# Mutations in an antibody Fv against an anticodon-binding domain-containing protein

The target is an anticodon-binding domain-containing protein from Candidatus Roizmanbacteria.

Target sequence: MGIIVEKLHDEKGIIWPESVAPFQVHLVGLDLKDEEINSKANKVYKVLQENNIEVLFDDRTDATAGNKFSDADLIGIPVRLVVSKRTGEKVEYKKRNEKNSNLYNLDEIISKIKDQKSKPS

Starting Fv, numbered sequentially along each chain: VH: EVQLVESGGGLVQPGGSLRLSCAASGFTFSRYNMHWVRQAPGKGLEWVASINPRDGDTSYADSVKGRFTISADTSKNTAYLQMNSLRAEDTAVYYCAREALFENGRRLYYAIAYWGQGTLVTVSS VL: DIQMTQSPSSLSASVGDRVTITCRASQSIYKYLAWYQQKPGSAPSLLIYSASYLASGVPSRFSGSRSGTDFTLTISSLQPEDFATYYCQQYFNPNGWTFGQGTKVEIK

Predicted starting complex, target first:
Amino acid sequence: MGIIVEKLHDEKGIIWPESVAPFQVHLVGLDLKDEEINSKANKVYKVLQENNIEVLFDDRTDATAGNKFSDADLIGIPVRLVVSKRTGEKVEYKKRNEKNSNLYNLDEIISKIKDQKSKPS
Amino acid sequence: EVQLVESGGGLVQPGGSLRLSCAASGFTFSRYNMHWVRQAPGKGLEWVASINPRDGDTSYADSVKGRFTISADTSKNTAYLQMNSLRAEDTAVYYCAREALFENGRRLYYAIAYWGQGTLVTVSS
Amino acid sequence: DIQMTQSPSSLSASVGDRVTITCRASQSIYKYLAWYQQKPGSAPSLLIYSASYLASGVPSRFSGSRSGTDFTLTISSLQPEDFATYYCQQYFNPNGWTFGQGTKVEIK
């Protein structure tokens, strides 16, 4: 079952339907026509799933980087990750409402996400 | 509510020009690609042109390349189709359309989900 | 240029019938296929995206499937409001979208 994301984000805010669990991570794959980068992005996705992290993976090859970042802003998931040619062996990590991003190893990212998950208990 | 309203259709002679407008409301105009799709009387649908309003990137069907120009004015929330060197085979209802973003199975998809009412262009002597 | 061959061009059916419409792509388009419904005097409306996913608000009697380059739209039990023309569309090539020629579903 799919939903139309734009209907959920009507004007000035983000509305998640009650039947859809919030995602913790928005994973953006860039340069995915490059087989090595595509494979890395998919490996990142699988590892996050194996750690019980709810991930929305933008693996579209028919969308530009600008489209993907604009869509990520629209959706508003708390953590954005980027895998691209520029990130090399690391992954770009950005929290929503922070201006800057940083490059981390995947293990570091998983630790950061799990610390965030345990904070508001 | 998303609304798309086409205007500017009419009767024009072969070789003439028309400019179609698609006035958009109910969404952040610069976030979505805009498209023109036409339908000749009694015929099927044909894609014409697309624009990304954010960076101005455009694409055209071969049947209209060099004759039609798609553009967008984000300050007016309006897309345009400038049609030059019109031919009888350009006679159609012209729809503007907007893609929508869907989530399914933790992936994202585009599809055309919003359409205007269409504006009729008739090219005849 | 990716051709979409849709069949049949028209069919007659009764309310309650199961209706199947097919669309064949001239090359692999993966799952980049949409189905549209169009009623006379109206713009098309999206039924199915990505070959098999229902658009929001579309009744569950509609379904889509893919086998290689063959795509199928099925209406499990035709309703009076389903009498319309149906189009498939490939969007695999963003610079060259093509539609099938349409299938008109008429009341028997």
């Amino acid at each position: 079952m799919g939903i139309i994301v734009e209907k959920l984000h009507d004007e000035k805010g983000i509305i998640w339907p009650e039947s859809v669990a919030p995602f913790q991570v928005h994973l953006v794959g860039l340069d995915l026509k490059d087989e090595e980068i595509n494979s890395k992005a998919n490996k990142v996705y699988k590892v996050l799933q194996e750690n019980n992290i709810e991930v929305l993976f933008d693996d579209r090859t028919d969308a530009t980087a600008g489209n993907k970042f604009s869509d990520a802003d629209l959706i508003g998931i708390p953590v954005r990750l980027v895998v691209s040619k520029r990130t090399g062996e690391k992954v770009e990590y950005k929290k929503r409402n922070e201006k800057n991003s940083n490059l981390y190893n995947l293990d570091e990212i998983i630790s950061k996400i799990k610390d965030q998950k345990s904070k508001p208990s | 509510e998303v609304q798309l309203v086409e205007s500017g259709g009419g009767l024009v002679q072969p070789g003439g020009s028309l400019r179609l407008s698609c006035a958009a409301s109910g969404f952040t105009f610069s976030r979505y690609n805009m498209h023109w799709v036409r339908q000749a009387p009694g015929k099927g649908l044909e894609w014409v042109a697309s624009i990304n309003p954010r960076d101005g990137d455009t694409s055209y069907a071969d049947s209209v390349k060099g004759r039609f120009t798609i553009s967008a004015d984000t300050s007016k929330n309006t897309a345009y189709l400038q049609m030059n060197s019109l031919r009888a085979e350009d006679t159609a209802v012209y729809y503007c359309a907007r893609e929508a973003l869907f989530e399914n199975g933790r992936r994202l998809y585009y599809a055309i989900a919003y359409w205007g009412q269409g504006t009729l262009v008739t090219v005849s002597s | 240029d990716i051709q979409m061959t849709q069949s049949p061009s028209s069919l007659s059916a009764s309310v309650g019938d199961r209706v199947t419409i097919t669309c064949r792509a001239s090359q692999s388009i993966y799952k980049y296929l949409a189905w549209y419904q169009q009623k006379p005097g109206s713009a098309p409306s999206l039924l199915i995206y990505s070959a098999s996913y229902l658009a929001s608000g579309v009744p569950s009697r509609f379904s889509g499937s893919r086998s290689g380059t063959d795509f199928t739209l099925t209406i499990s039990s035709l309703q009076p409001e389903d009498f319309a023309t149906y189009y498939c569309q490939q969007y695999f090539n963003p610079n060259g979208w093509t539609f099938g020629q349409g299938t008109k579903v008429e009341i028997k």

All structures and binding outcomes are computed predictions, with no experiment behind them.

## 1. VH Y110E

VH Y110, in CDR-H3, packs against target R60 and hydrogen-bonds to R60 and D71. The change to glutamate is predicted to hurt binding severely relative to the starting design. The variant has no reliable pose, plausibly because the new carboxylate is repelled by target D71.

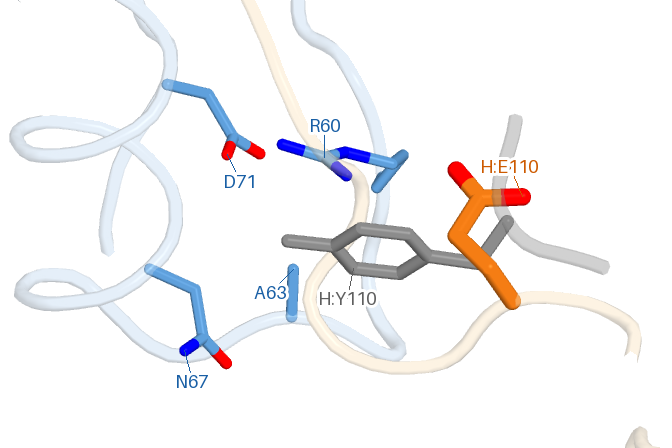
VH Y110E overlaid on the earlier pose near target R60, A63, N67 and D71, with the old side chain gray, the new one orange and target residues blue. These views use one predicted model apiece and draw its polar contacts as dashes; the text goes by what most predictions agree on, which may be fewer bonds.

## 2. VH R98H and VL Y49S

VH R98, in CDR-H3, forms a salt bridge with target E6, while framework residue VL Y49 grazes target G2. Against the running best, the computed outcome is strongly negative for binding. No dependable pose emerges. A shorter, mostly neutral histidine probably cannot keep the salt bridge, although either mutation could be responsible.

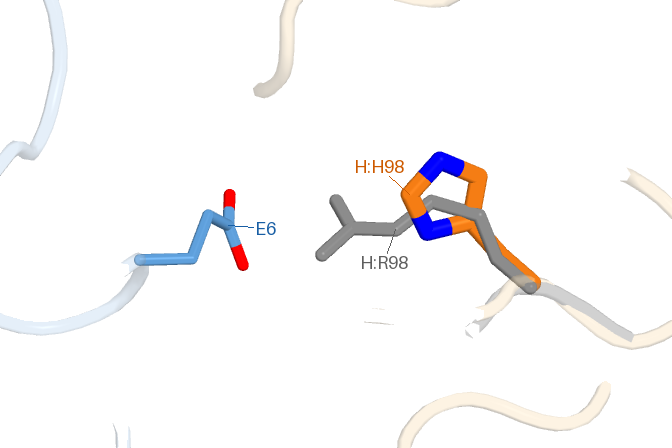
VH R98H overlaid on the earlier pose beside target E6.

## 3. VH L101I

VH L101, in CDR-H3, pairs its backbone with that of target V5 and rests against D71 and I75. Introducing isoleucine decreases predicted affinity. The pose becomes uncertain; branching next to the backbone may fit poorly where the main chains meet.

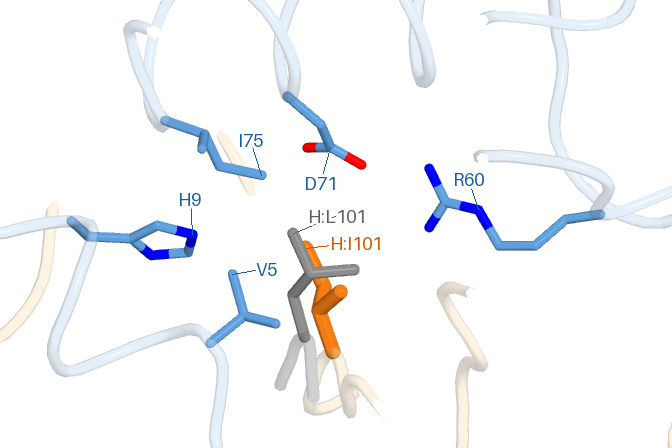
VH L101I among target V5, H9, R60, D71 and I75.

## 4. VH E103L and VL Y32N

VH E103, in CDR-H3, shares a backbone hydrogen bond with target I3 and lies against F23. VL Y32, in CDR-L1, contacts target D62. The combined change helps predicted binding and becomes the running best.

VH L103 keeps the glutamate's contacts and adds target W16, while VL N32 only brushes target D62. Leucine likely suits this aromatic patch better than a charge that is costly to bury, but neither mutation is tested alone.

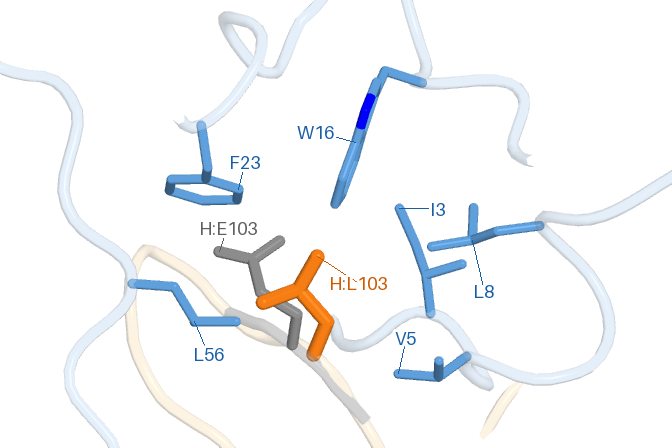
VH E103L among target I3, W16, F23 and L56.

## 5. VH L103W and VH R107K

VH L103 sits against target W16 and F23. VH R107, also in CDR-H3, lies along target Y45 and F57, with a hydrogen bond to Y45 and a salt bridge to D59. Computed against the running best, the pair is strongly negative for binding. No trustworthy pose results. Tryptophan may be too bulky, and lysine lacks arginine's flat, hydrogen-bonding guanidinium, but their effects cannot be separated.

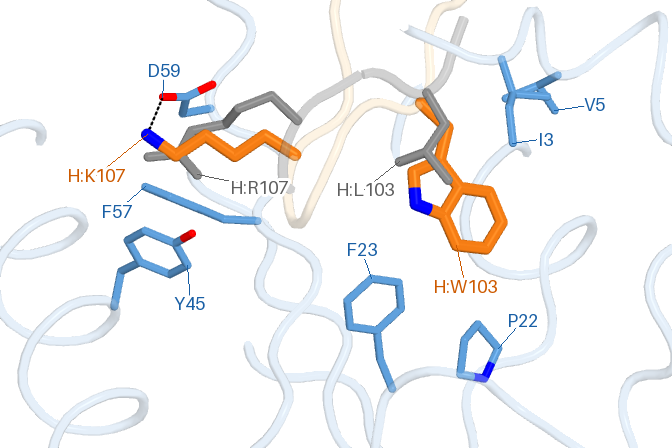
VH L103W and R107K with target I3, F23, Y45, F57 and D59.

## 6. VH L101I

In the running best, VH L101 retains its backbone bond to target V5 and packs against V5 and D71. Introducing isoleucine on this background sharply decreases predicted affinity. The pose is again unresolved. Since the side chains are isomers, the repeated loss suggests that shape matters here beyond hydrophobicity.

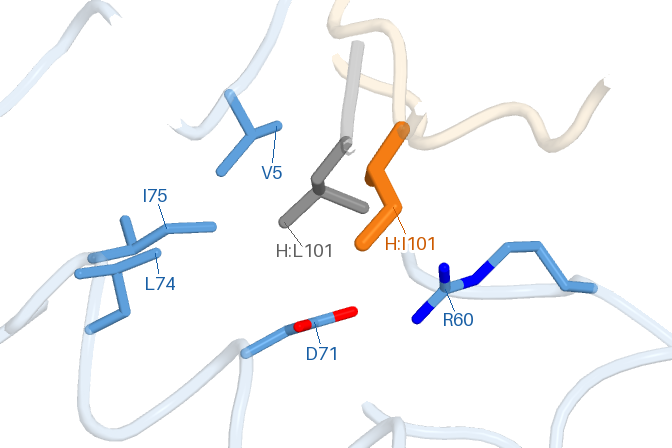
VH L101I among target V5, R60, D71, L74 and I75.

## 7. VH R31Y

VH R31, in CDR-H1, hydrogen-bonds to the backbone of target S70 and leans on L74. The change to tyrosine hurts predicted binding. VH Y31 makes no lasting contact, suggesting that a rigid ring cannot follow arginine's flexible reach to this helix. Elsewhere, VH Y114 gains a hydrogen bond to target E6, and VL Y49 loses one to the backbone of target G2.

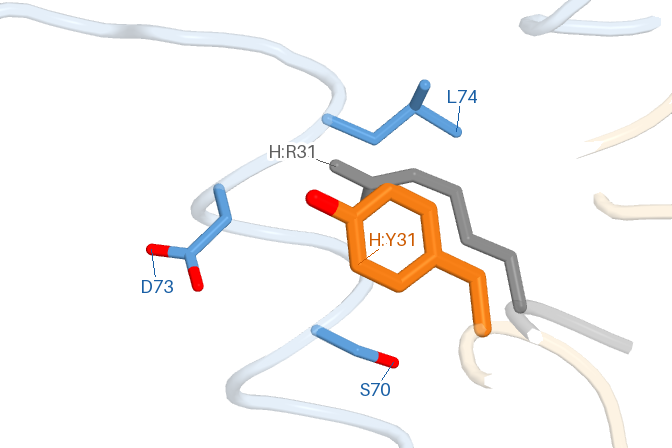
VH R31Y near target S70, D73 and L74.

## 8. VL Y91I

VL Y91, in CDR-L3, makes only glancing contact with target D62. The computed outcome for isoleucine is strongly negative for binding relative to the running best. The variant cannot be placed reliably. So slight a contact does not explain the loss; the ring may instead support neighboring binder loops.

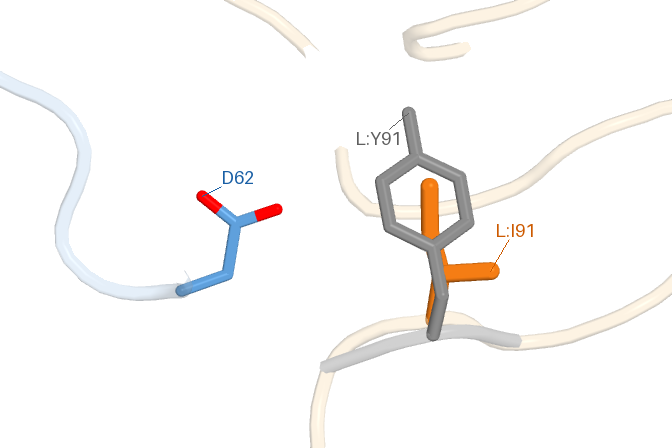
VL Y91I overlaid on the earlier pose beside target D62.

## 9. VL L54V

VL L54, in CDR-L2, lightly touches target G2. The change to valine is about neutral for predicted binding and is not carried forward. Valine makes the same marginal contact, so this side chain probably contributes little. VL S56 gains a hydrogen bond to the backbone of target G2, while VH R54 loses its bond to target S70.

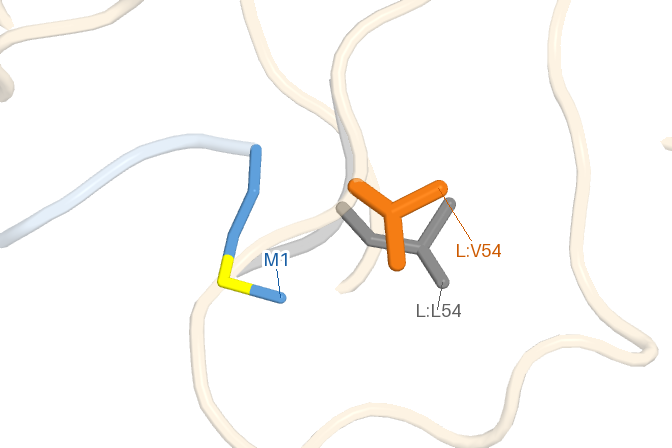
VL L54V near target M1.

## 10. VH A100W and VH L103M

In CDR-H3, VH A100 touches target I4, and VH L103 contacts target I3, W16 and F23. Introducing both mutations decreases predicted affinity.

The pose shifts: VH W100 and L101 meet target I14, and VH M103 meets target V20, F23 and L56. The backbone bonds to target I3 and V5 disappear, as does the salt bridge from VH R98 to target E6. Added bulk may push the loop off the target's N-terminal segment, though neither mutation is isolated.

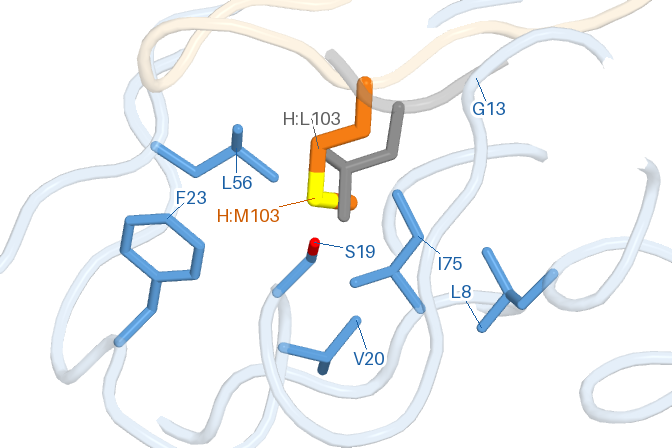
VH L103M among target L8, V20, F23, L56 and I75.

## 11. VL Y30R

VL Y30, in CDR-L1, has no persistent target contact. Computed against the running best, arginine is positive for binding, and it is carried forward.

VL R30 forms a salt bridge with target E35, hydrogen-bonds to the L32 backbone and packs against N38. VL N32 and the VL F92 backbone gain hydrogen bonds to target T61, and VH Y110 reaches target D62, while VL Y49 loses its bond to target G2. The long, cationic side chain appears to anchor VL on a previously unused helix.

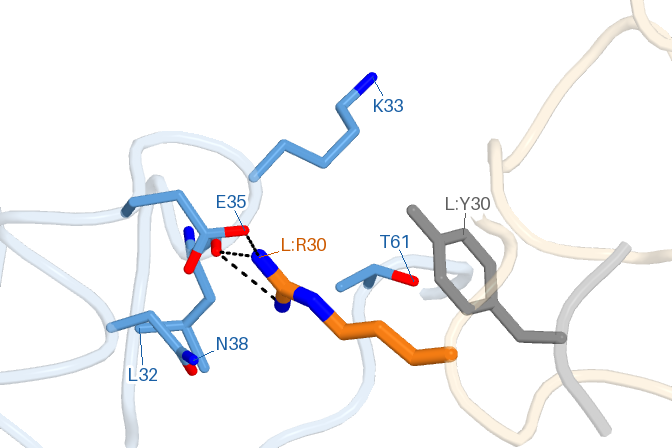
VL Y30R with target L32, K33, E35, N38 and T61.

## 12. VH R107K and VL N93D

VH R107 engages target Y45, F57 and D59, while VL N93, in CDR-L3, hydrogen-bonds to target K33. Introducing the pair lowers predicted affinity.

VH K107 keeps the packing and salt bridge but loses the hydrogen bond to target Y45, and VL D93 forms a salt bridge with target K33. VH L108 gains a backbone bond to target F57, while VH R31 leaves target L74. Lysine may fit less well, or the new ion pair may not repay its desolvation.

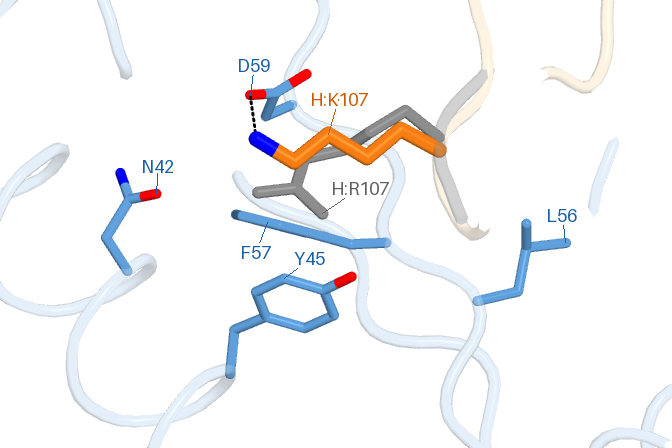
VH R107K with target N42, Y45, L56, F57 and D59.

## 13. VH R106G

VH R106, in CDR-H3, rests on target F23, forms a salt bridge with E54 and pairs backbones with F57. The change to glycine hurts predicted binding. Only the backbone bond survives at this position. VH L101, L103 and L108 gain contacts, while VH Y110 loses its hydrogen bond to target D71. The lost side-chain interactions and added flexibility probably outweigh the gains.

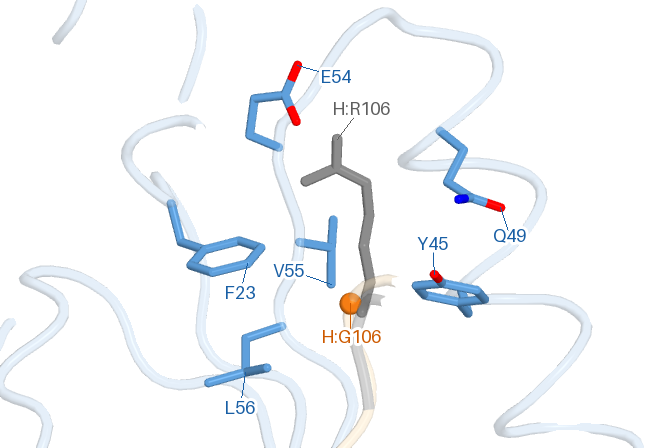
VH R106G near target F23, Y45, E54 and L56.

## 14. VH R107S

VH R107 still spans target Y45, F57 and D59. Against the running best, the computed outcome for serine is strongly negative for binding. VH S107 merely skims target L56 and F57, and VH R31 loses contact with target L74. Short and uncharged, serine apparently can neither cover the aromatic rings nor replace the salt bridge.

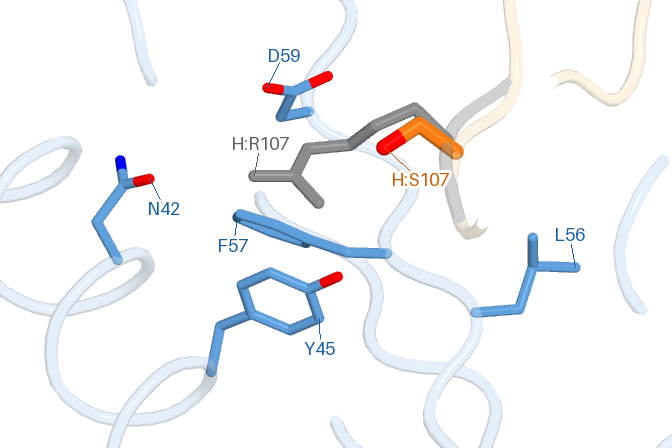
VH R107S with target N42, Y45, L56, F57 and D59.

## 15. VH Y110S

VH Y110 now hydrogen-bonds to target R60 and D71 and packs against R60, D62 and A63. Introducing serine increases predicted affinity, and the mutation is kept.

VH S110 hydrogen-bonds to target D62, while VH L108 trades its packing against target R60 for a backbone bond to F57. A small, neutral residue may let the loop settle without the repulsion suspected for glutamate, which was tested on an earlier background.

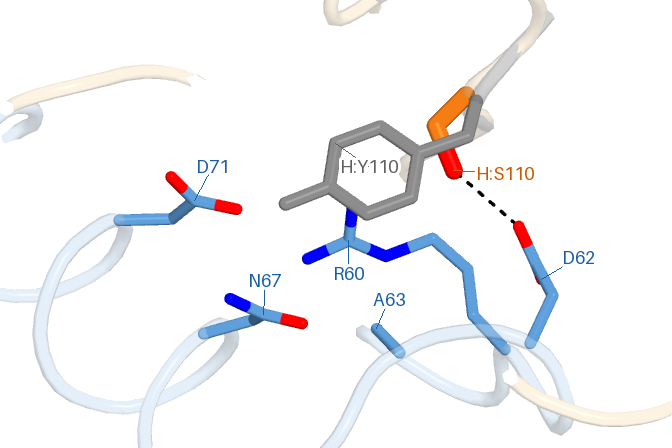
VH Y110S with target R60, D62, A63, N67 and D71.

## Final design and target preferences

The best design overall carries VH E103L and Y110S with VL Y30R and Y32N. It has a confidently modelled interface and is predicted to bind far better than the start.

Final sequence: VH: EVQLVESGGGLVQPGGSLRLSCAASGFTFSRYNMHWVRQAPGKGLEWVASINPRDGDTSYADSVKGRFTISADTSKNTAYLQMNSLRAEDTAVYYCAREALFLNGRRLYSAIAYWGQGTLVTVSS VL: DIQMTQSPSSLSASVGDRVTITCRASQSIRKNLAWYQQKPGSAPSLLIYSASYLASGVPSRFSGSRSGTDFTLTISSLQPEDFATYYCQQYFNPNGWTFGQGTKVEIK

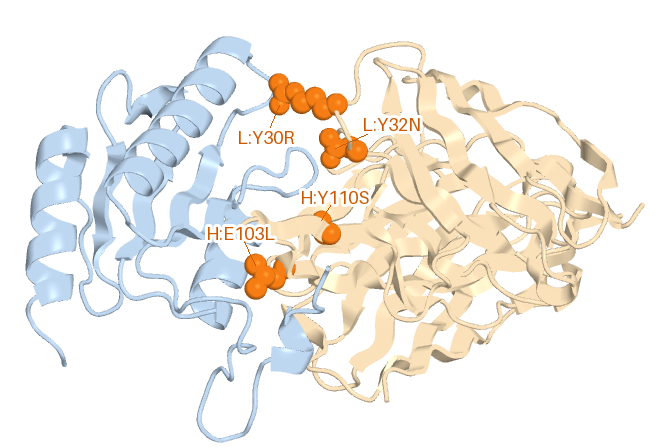
The final complex, with the target pale blue, the binder pale orange and side chains that differ from the start as orange spheres.

The predictions favor a CDR-H3 that pairs its backbone with target I3, V5 and F57. Leucine is preferred at VH 101 and appears to suit VH 103, beside target W16 and F23. Arginines at VH 106, VH 107 and VL 30 meet the acidic target residues E54, D59 and E35, respectively, and VH R98 probably serves likewise at target E6. Arginine also outperforms tyrosine at VH 31, while VH 110 does best with a small, neutral hydrogen-bonding side chain.

The predictions disfavor glutamate at VH 110, isoleucine at VH 101 or VL 91, and truncation of VH R106 or R107. Tryptophan at VH 100 or 103 and lysine at VH 107 also look best avoided, although that evidence comes only from paired mutations.